The residue to notice first at this site is an arginine. It sits in a strand of the target, a ChbG/HpnK family deacetylase from Bacteroidota (the sequence shown may be one domain of it), and it gives a mostly greasy surface a fixed positive charge. The binder was a minibinder of 73 residues. Every structure and every effect on binding below was computed; nothing was measured.

Target sequence: MINNIVSTLSVILMLSTEISTLAQQPPRLIVRGDDMGFSHAGNEALIKTMKEGIETSIEVIVPSPWFPEAVKLLQENPTVDVGIHLALTSEWDNIKYRPVSNCPSLTDEDGYFFPMIWPNKNYPGKALVEHSWTMSDIEKELRAQIELALRKVPNITHISGHMGCHNMSPEVGALAKKYL

Starting binder sequence: PLRWLSPDEPDDDEIIVTISPLGDDFLVTIYLPDGERITMRAPRDLREVLRRILEVARENGYDPRFVPRRRLR

Here is the predicted structure of the unmutated complex.
């Protein structure tokens, strides 16, 4: 009886060791598709790579120029895990977009988002934090992006930040996360 | 309920990679567990993107396993 108990415990310890060894396997590689909505070609590329199995999720930018097509494609693929990629910048010269709400403290004189969050001395005046932005406009715009995405996209499961906009200040980060 | 899943805040056992389409390429960013991140361009081809990601991870001392979309653990 005692020998049977010791033998059973030894088998359990060996199985636990194998399970523990498997649980310490190499880090998991998680591939995510970013910036859906930037262009027609980008939308097609992200859907193709999702169907081919490399991407675990697609991150959509609500104010982006091709967001209406992104919505159509995501509605046609309703099981895709979608993130709301909150955006307060439009960094590419040929991919420019504006807020989805009326928040003039967040935009340049043409109504576009600035291309970056933080100052770069080689590009004076091109960072949002160099301007008189208001928390009221941040809240209005982030809520509008979230609400529009939830209305249009069938499988929103998470929120993420474009170009690290959630790190703009601790208060902006807390605001972005209050919708969790 | 919604989760917060920005790549600068990964779980300890994850290497997060983002792919963003840009022209004929992907702009690929690898967020390493030590907080370093590496940005590169790769052709818009699934096998080449994965090969480049794994190559860079291994050059930085990691040997990660790929997690397919439908087999998350």
């Amino acid at each position: 009886m005692i020998n049977n108990i010791v033998s059973t415990l030894s088998v359990i310890l060996m199985l636990s060791t194998e399970i523990s060894t498997l649980a310490q396997q190499p880090p998991r590689l998680i591939v995510r598709g970013d910036d859906m909505g930037f262009s027609h070609a980008g939308n097609e590329a992200l859907i193709k790579t999702m169907k081919e199995g490399i991407e675990t999720s697609i991150e959509v930018i609500v104010p982006s120029p091709w967001f209406p097509e992104a919505v159509k494609l995501l509605q046609e693929n309703p099981t895709v895990d979608v993130g709301i990629h909150l955006a307060l910048t439009s960094e590419w010269d040929n991919i420019k977009y504006r807020p989805v709400s009326n928040c003039p403290s967040l935009t340049d004189e043409d109504g576009y988002f600035f291309p970056m969050i933080w100052p770069n001395k080689n590009y004076p005046g091109k960072a949002l934090v160099e301007h008189s932005w208001t928390m009221s406009d941040i809240e209005k715009e982030l809520r509008a992006q979230i609400e529009l995405a939830l209305r249009k996209v069938p499988n929103i499961t998470h929120i993420s930040g474009h170009m690290g906009c959630h790190n703009m200040s601790p208060e902006v980060g807390a605001l972005a996360k209050k919708y969790l | 309920p919604l989760r917060w899943l920005s790549p600068d805040e990964p779980d300890d056992d994850e290497i997060i990679v983002t792919i963003s389409p840009l022209g004929d390429d992907f702009l690929v960013t690898i967020y390493l567990p030590d907080g370093e991140r590496i940005t590169m361009r790769a052709p818009r081809d699934l096998r080449e993107v994965l090969r480049r990601i794994l190559e860079v991870a291994r050059e930085n001392g990691y040997d990660p396993r790929f997690v397919p979309r439908r087999r998350l653990r």

That arginine is the target's R28. In the starting model the binder's D13 and E14 both formed salt bridges with it. Binder strand 1 ran along the target's strand from R28 to D34, pairing backbone to backbone through I15, V17 and I19. The binder's first residues lay against a second target strand around I159, where W4 covered a patch that included H166, A176 and K177. Binder residues F26 and R44 met the target helix at A45, and the tail, from Y62 onward, returned to P27, L29 and the loop at I54 to T56.

Each mutant below carried two swaps and was compared with the baseline, the best design so far.

## Mutant 1: positions 6 and 69

The swaps were S to T at position 6 and R to L at position 69, and the mutant was expected to be a weaker binder than the baseline, which stayed as it was. Both positions are in loops. S6 had made only slight contact around I159 to G161, and T6 kept only a brush with H166. R69 had lain against the target's M50, E55 and T56; L69 kept E55 and T56 but lost M50. Leucine is shorter than arginine and uncharged, which may have cost something here, though either swap could be to blame.

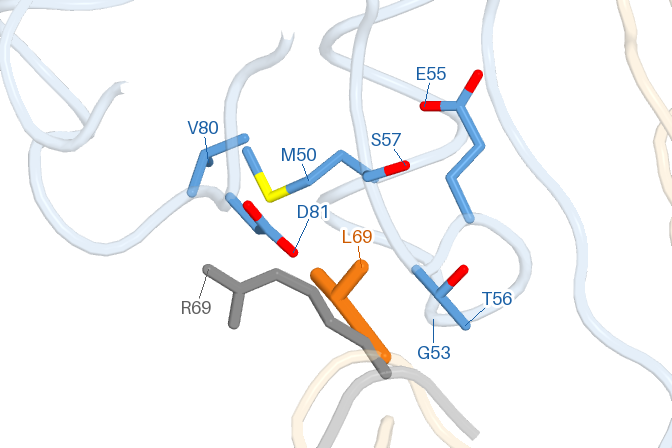
R to L at position 69, with the old side chain in gray, the new one in orange and target residues, including M50, E55 and T56, in blue. In every panel, a dashed line is a polar contact in that particular model; the text goes by what most predictions agree on, which may be fewer bonds.

## Mutant 2: positions 3 and 8

With R to K at position 3 and D to A at position 8, predicted binding was about the same, so the baseline was kept. Residue 3, in the first loop, paired with T157 and I159 through its backbone, and K3 kept that pairing. D8 had hydrogen-bonded to the target's H166 and N167; A8 touched nothing steadily. Lysine and arginine are both positively charged, and the pairing at position 3 does not use the side chain, which probably explains why that swap was tolerated. The lost D8 bonds had no visible price.

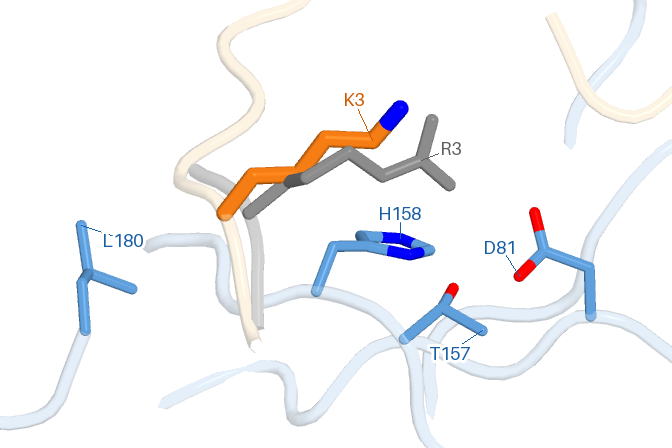
R to K at position 3, shown with the target's D81, T157, H158 and L180.

## Mutant 3: positions 2 and 66

L to Q at position 2 and F to D at position 66 made a mutant predicted to bind about as well as the baseline, which was not replaced. L2 had packed on I156, T157, I159 and L180, and Q2 held only L180. In the tail, F66 had covered the target's I54, while D66 came only marginally near R28 and L29. Two greasy side chains became polar, and contact was lost at both places. The contacts do not explain why this cost so little, although the binder's P68 did pick up I54.

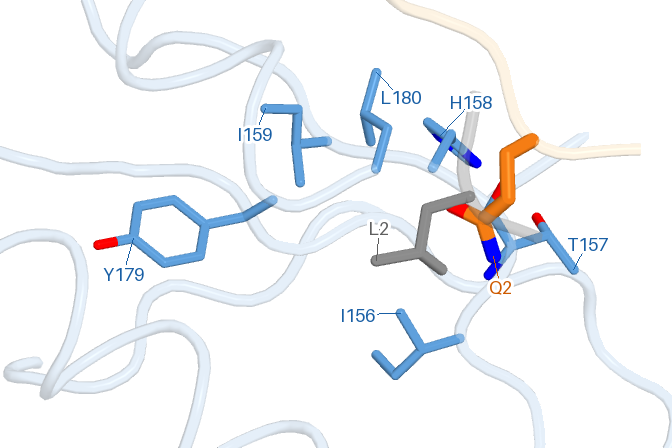
L to Q at position 2, near the target's I156, T157, I159 and L180.

## Mutant 4: positions 4 and 62

Here the swaps were W to E at position 4 and Y to I at position 62. The result was expected to be a much weaker binder, and the baseline stood. W4 had spread over I159, S160, H166, A176, K177 and L180; E4 made only marginal contact with H158 and I159, and the whole binder shifted on the target. I62, by contrast, kept P27 and added L13 and L29. A small charged side chain cannot replace the broad greasy face of tryptophan, so the swap at position 4 is the likelier culprit, but the two were not separated.

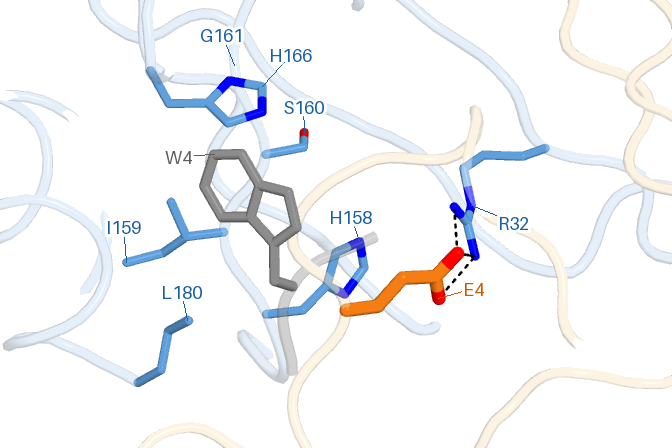
W to E at position 4, with target residues including H158, I159, H166 and L180.

## Mutant 5: positions 16 and 70

I to F at position 16 and R to K at position 70 left predicted binding about the same, and neither was carried forward. I16 sits in strand 1, where it had made slight contact with the target's I30 and R32; the larger F16 packed on both. Position 70, in the tail, contributed little before or after. The added contact at F16 brought no clear gain, and the contacts do not say why.

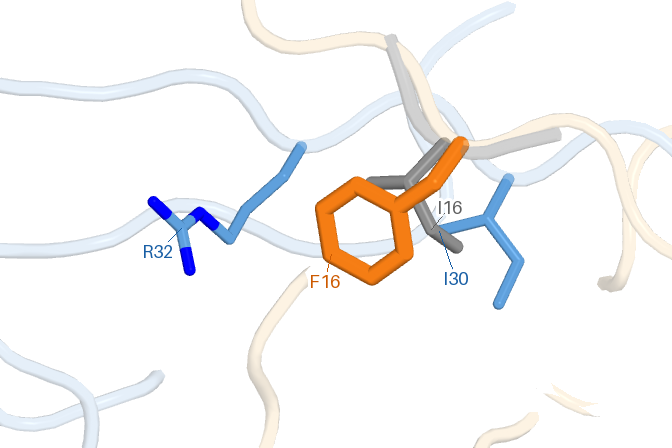
I to F at position 16, beside the target's I30 and R32.

## Mutant 6: positions 15 and 46

With I to H at position 15 and L to M at position 46, the mutant was a poorer predicted binder, and the baseline was retained. I15, in strand 1, had packed on P27 and L29 while its backbone paired with R28 and I30. H15 kept the pairing and P27 but lost L29. In helix 1, M46 held E52 and I54 and added T49. The salt bridges from D13 and E14 to R28 also disappeared. Histidine is more polar than isoleucine and probably suits this greasy spot less well, though M46 may have played a part.

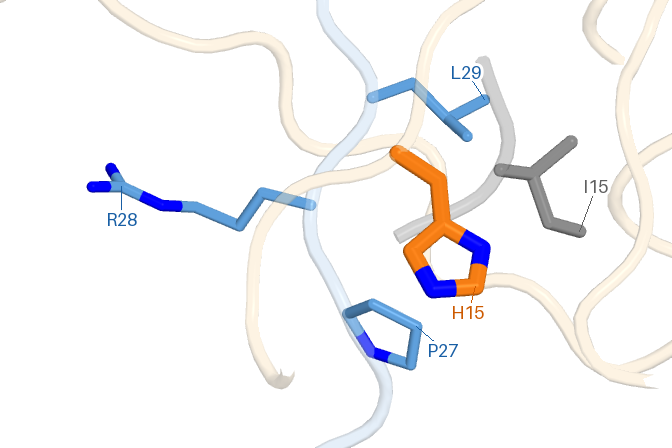
I to H at position 15, with the target's P27, R28 and L29.

## Mutant 7: positions 14 and 44

E to L at position 14 and R to E at position 44 were expected to give a weaker binder, so the baseline did not change. E14, in strand 1, had packed on R28 and I30 and bridged R28 by charge; L14 kept the packing but could not form the salt bridge. R44, in a loop, had used its side chain to hydrogen-bond to the backbone of the target's A41 and had packed on A45. E44 did neither. Losing a charge partner for R28 probably hurt, but so might losing R44.

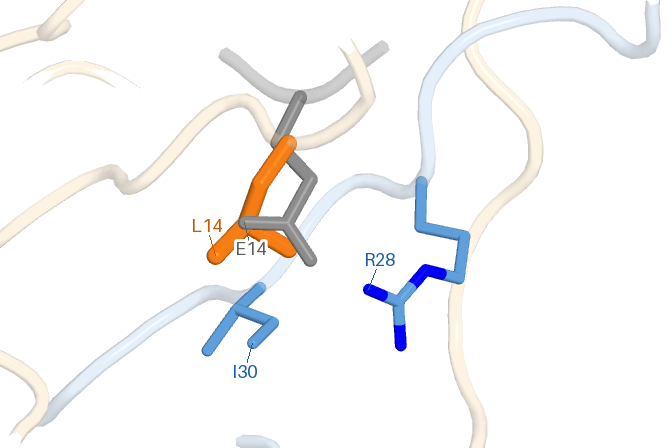
E to L at position 14, against the target's R28 and I30.

## Mutant 8: positions 9 and 62

The swaps were E to A at position 9 and Y to K at position 62, and the mutant was predicted to bind about as well as the baseline, which carried on unchanged. E9, in the first loop, had formed a salt bridge with the target's K177, and A9 made no steady contact. Y62 had packed on P27, and K62 let go of it. Neither lost contact seemed to matter much, perhaps because each involved a single target residue.

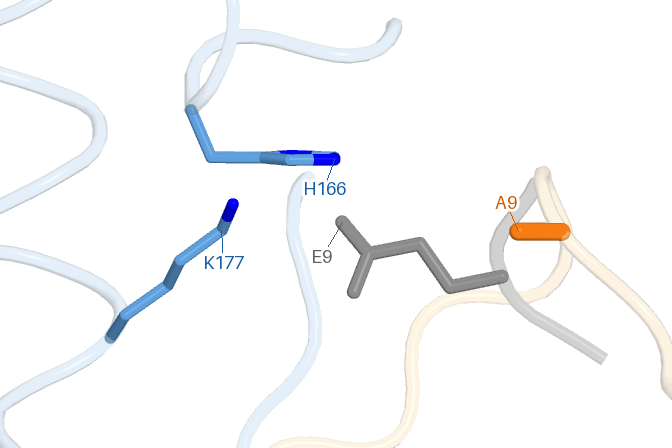
E to A at position 9, near the target's H166 and K177.

## Mutant 9: positions 27 and 53

L to K at position 27 and I to Y at position 53 gave a much poorer predicted binder, and the baseline was kept. L27, in strand 2, had been only marginally close to the target's W92, and K27 lost even that. Y53, in helix 1, still packed on L29 as I53 had. Elsewhere the binder's L22 came off W92, S20 lost its hydrogen bond to D35, and residue 65 lost its backbone pairing with P27. A charged lysine is a poor neighbor for a tryptophan's greasy surroundings, but the larger Y53 could equally have caused the damage.

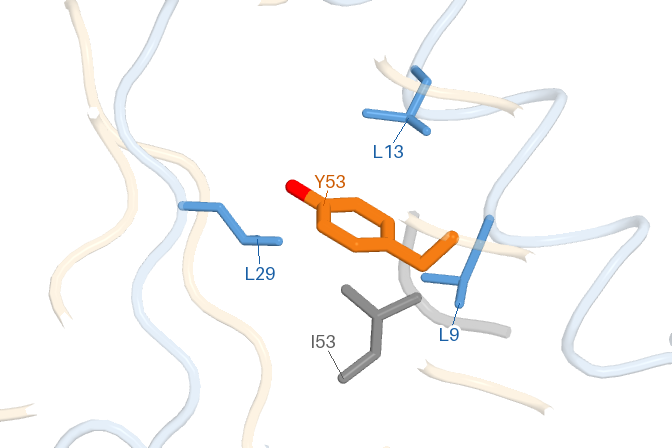
I to Y at position 53, with the old binder laid onto the new pose and the target's L9, L13 and L29 drawn.

## Mutant 10: positions 15 and 17

I to N at position 15 and V to I at position 17 made a mutant expected to bind much more weakly, so the baseline remained. N15 kept its backbone pairing with R28 and I30 but lost all its packing on P27 and L29. I17 kept its own pairing with I30 and R32, held V31, and added L29. Asparagine is polar and offers little to a greasy patch, which may explain much of the loss. The bulkier residue at 17 cannot be cleared, however, despite its extra contact.

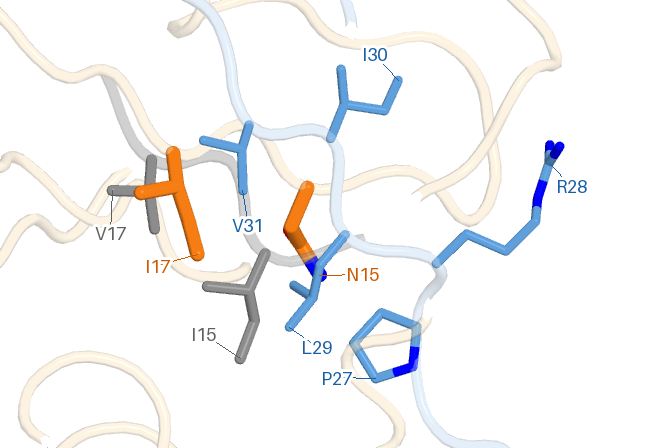
V to I at position 17 and I to N at position 15, along the target's P27 to V31.

## Mutant 11: positions 17 and 65

V to A at position 17 and R to V at position 65 gave a better predicted binder, and with both swaps it became the new baseline. A17 kept the backbone pairing with I30 and R32 but gave up V31. In the tail, R65 had sat close to the target's R28, a like charge; V65 removed that charge, packed on P26, and kept its pairing with P27 and L29. Elsewhere, the binder's L54 reached L29 and F66 reached V31. The contacts do not settle which swap brought the gain.

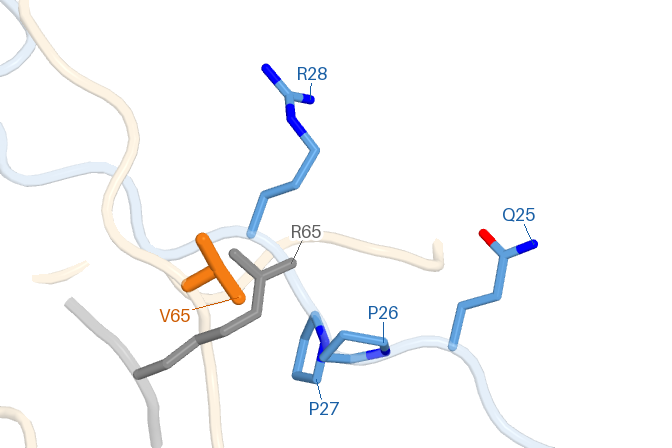
R to V at position 65, near the target's P26, P27 and R28.

## Mutant 12: positions 5 and 26

Against this new baseline, L to V at position 5 and F to V at position 26 made a much weaker predicted binder, and neither was kept. L5, in the first loop, had packed on I30, R32 and H158; V5 held only H158, and the backbone hydrogen bond to R32 was gone. F26, in strand 2, had packed on the target helix at A45 and T49, and V26 reached neither. Both new side chains were smaller, and lost greasy contact is the likely reason, with the blame unshared between them.

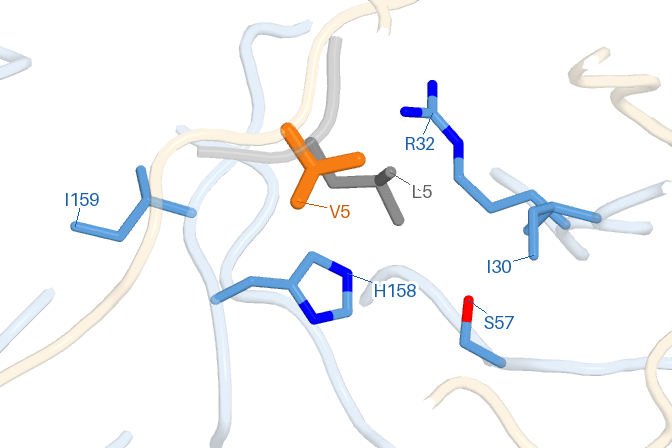
L to V at position 5, with target residues including I30, R32, H158 and I159.

## Mutant 13: positions 3 and 68

R to K at position 3 returned, now with P to R at position 68. Predicted binding was about the same, and the baseline held. K3 again kept its backbone pairing with T157 and I159. R68, in the tail, made only slight contact with E52, G53 and T56, where P68 had brushed T56 alone. An arginine near E52 might sound attractive, but no firm contact formed.

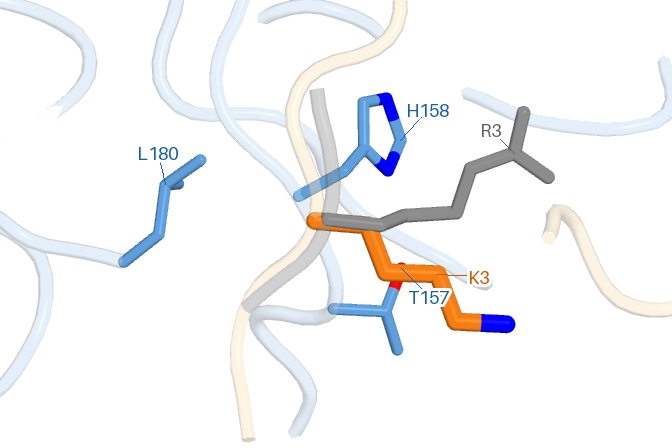
R to K at position 3, in the mutant that also changed position 68, with the target's T157, H158 and L180.

## Mutant 14: positions 15 and 69

I to Y at position 15 and R to K at position 69 were expected to yield a weaker binder, so the baseline was unchanged. Y15 kept both the packing on P27 and L29 and the backbone pairing. R69 had packed on M50 and hydrogen-bonded to its backbone; K69 lost both and packed on T56 instead. Loss of the M50 contacts may account for some of the drop, but the contacts at position 15 do not show whether tyrosine also did harm.

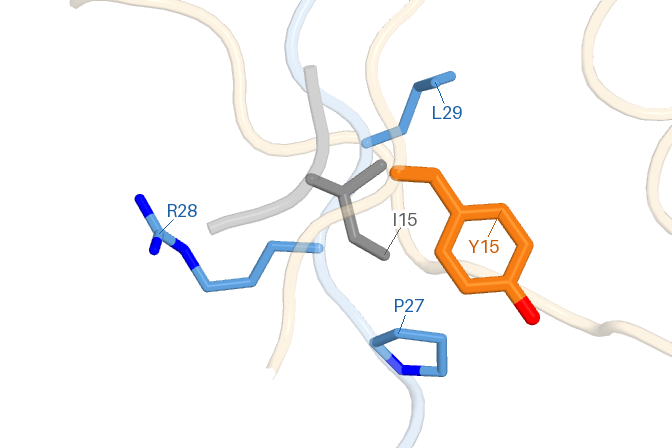
I to Y at position 15, beside the target's P27, R28 and L29.

## Mutant 15: positions 3 and 46

R to K at position 3 and L to A at position 46 together made a better predicted binder, and both swaps went into the baseline. K3 paired as before. In helix 1, the much smaller A46 still packed on the target's E52 and I54, just as the binder's L46 had. The listed contacts therefore do not explain the improvement. Because K3 had made no clear difference in two earlier pairings, A46 is the likelier source, but it was never tried alone.

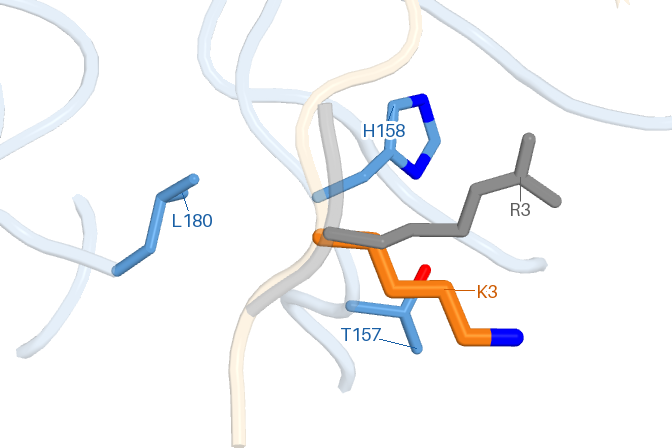
R to K at position 3, in the mutant that also changed position 46, with the target's T157, H158 and L180.

## Mutant 16: positions 3 and 65

K to R at position 3 and V to R at position 65 reversed two earlier swaps. The mutant was predicted to bind about as well as the baseline, which was not replaced. R3 and R65 both kept their backbone pairings, and R65 lost only the packing on P26. Pairing through the backbone probably makes both positions forgiving. It also leaves open how much V65 had contributed to the earlier gain.

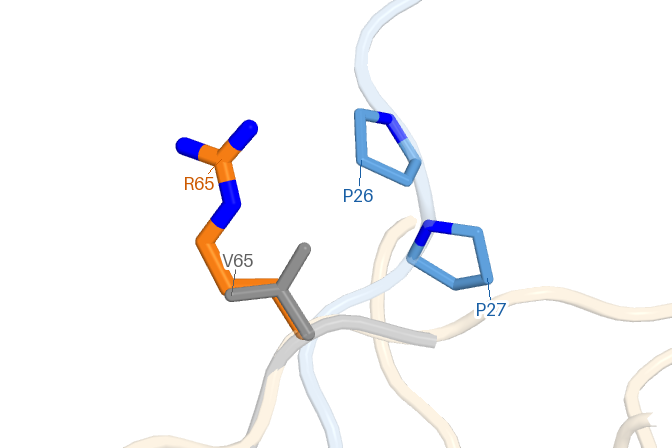
V to R at position 65, with the target's P26 and P27.

The best design overall was therefore the baseline set by mutant 15. It differed from the start by K3, A17, A46 and V65, and was expected to be a far stronger binder than the starting design.

Final binder sequence: PLKWLSPDEPDDDEIIATISPLGDDFLVTIYLPDGERITMRAPRDAREVLRRILEVARENGYDPVFVPRRRLR

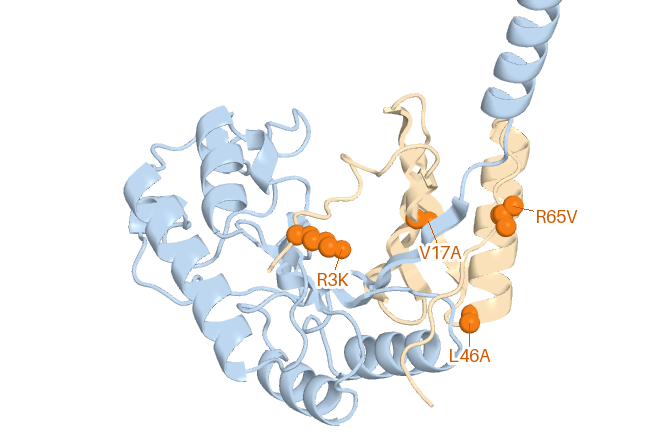
The whole final complex, with the target in pale blue, the binder in pale orange, and the side chains that differ from the start as orange spheres.

## What this target wants from a binder

The predictions favor a binder strand laid along the target's R28 to D34, with greasy side chains on its flanks. Position 15 should stay isoleucine: histidine, asparagine and tyrosine all appeared in weaker mutants, though always beside a second swap. Position 17 seems to prefer something small, since alanine came with a gain and isoleucine with a large loss, again in pairs.

For the target's R28, the safest choice is to keep acidic residues at 13 and 14. Position 13 was never changed, and the evidence for E14 is shared with R44, which is also worth keeping. Around I159 and the target helix, large greasy side chains at 4, 5 and 26 look important; avoid a charge at 4 and trimming at 5 and 26. Keep leucine at 27, isoleucine at 53 and arginine at 69, with the same caution about paired swaps.

Other positions appear freer. Lysine and arginine look interchangeable at 3, and valine and arginine nearly so at 65. The polar contacts from D8 and E9 could each be lost without a clear penalty. At 46, alanine is favored over leucine or methionine, although the contacts do not show why. The broader lesson is that counting contacts is not enough: some mutants lost several at no clear cost, and others kept theirs and still fared worse.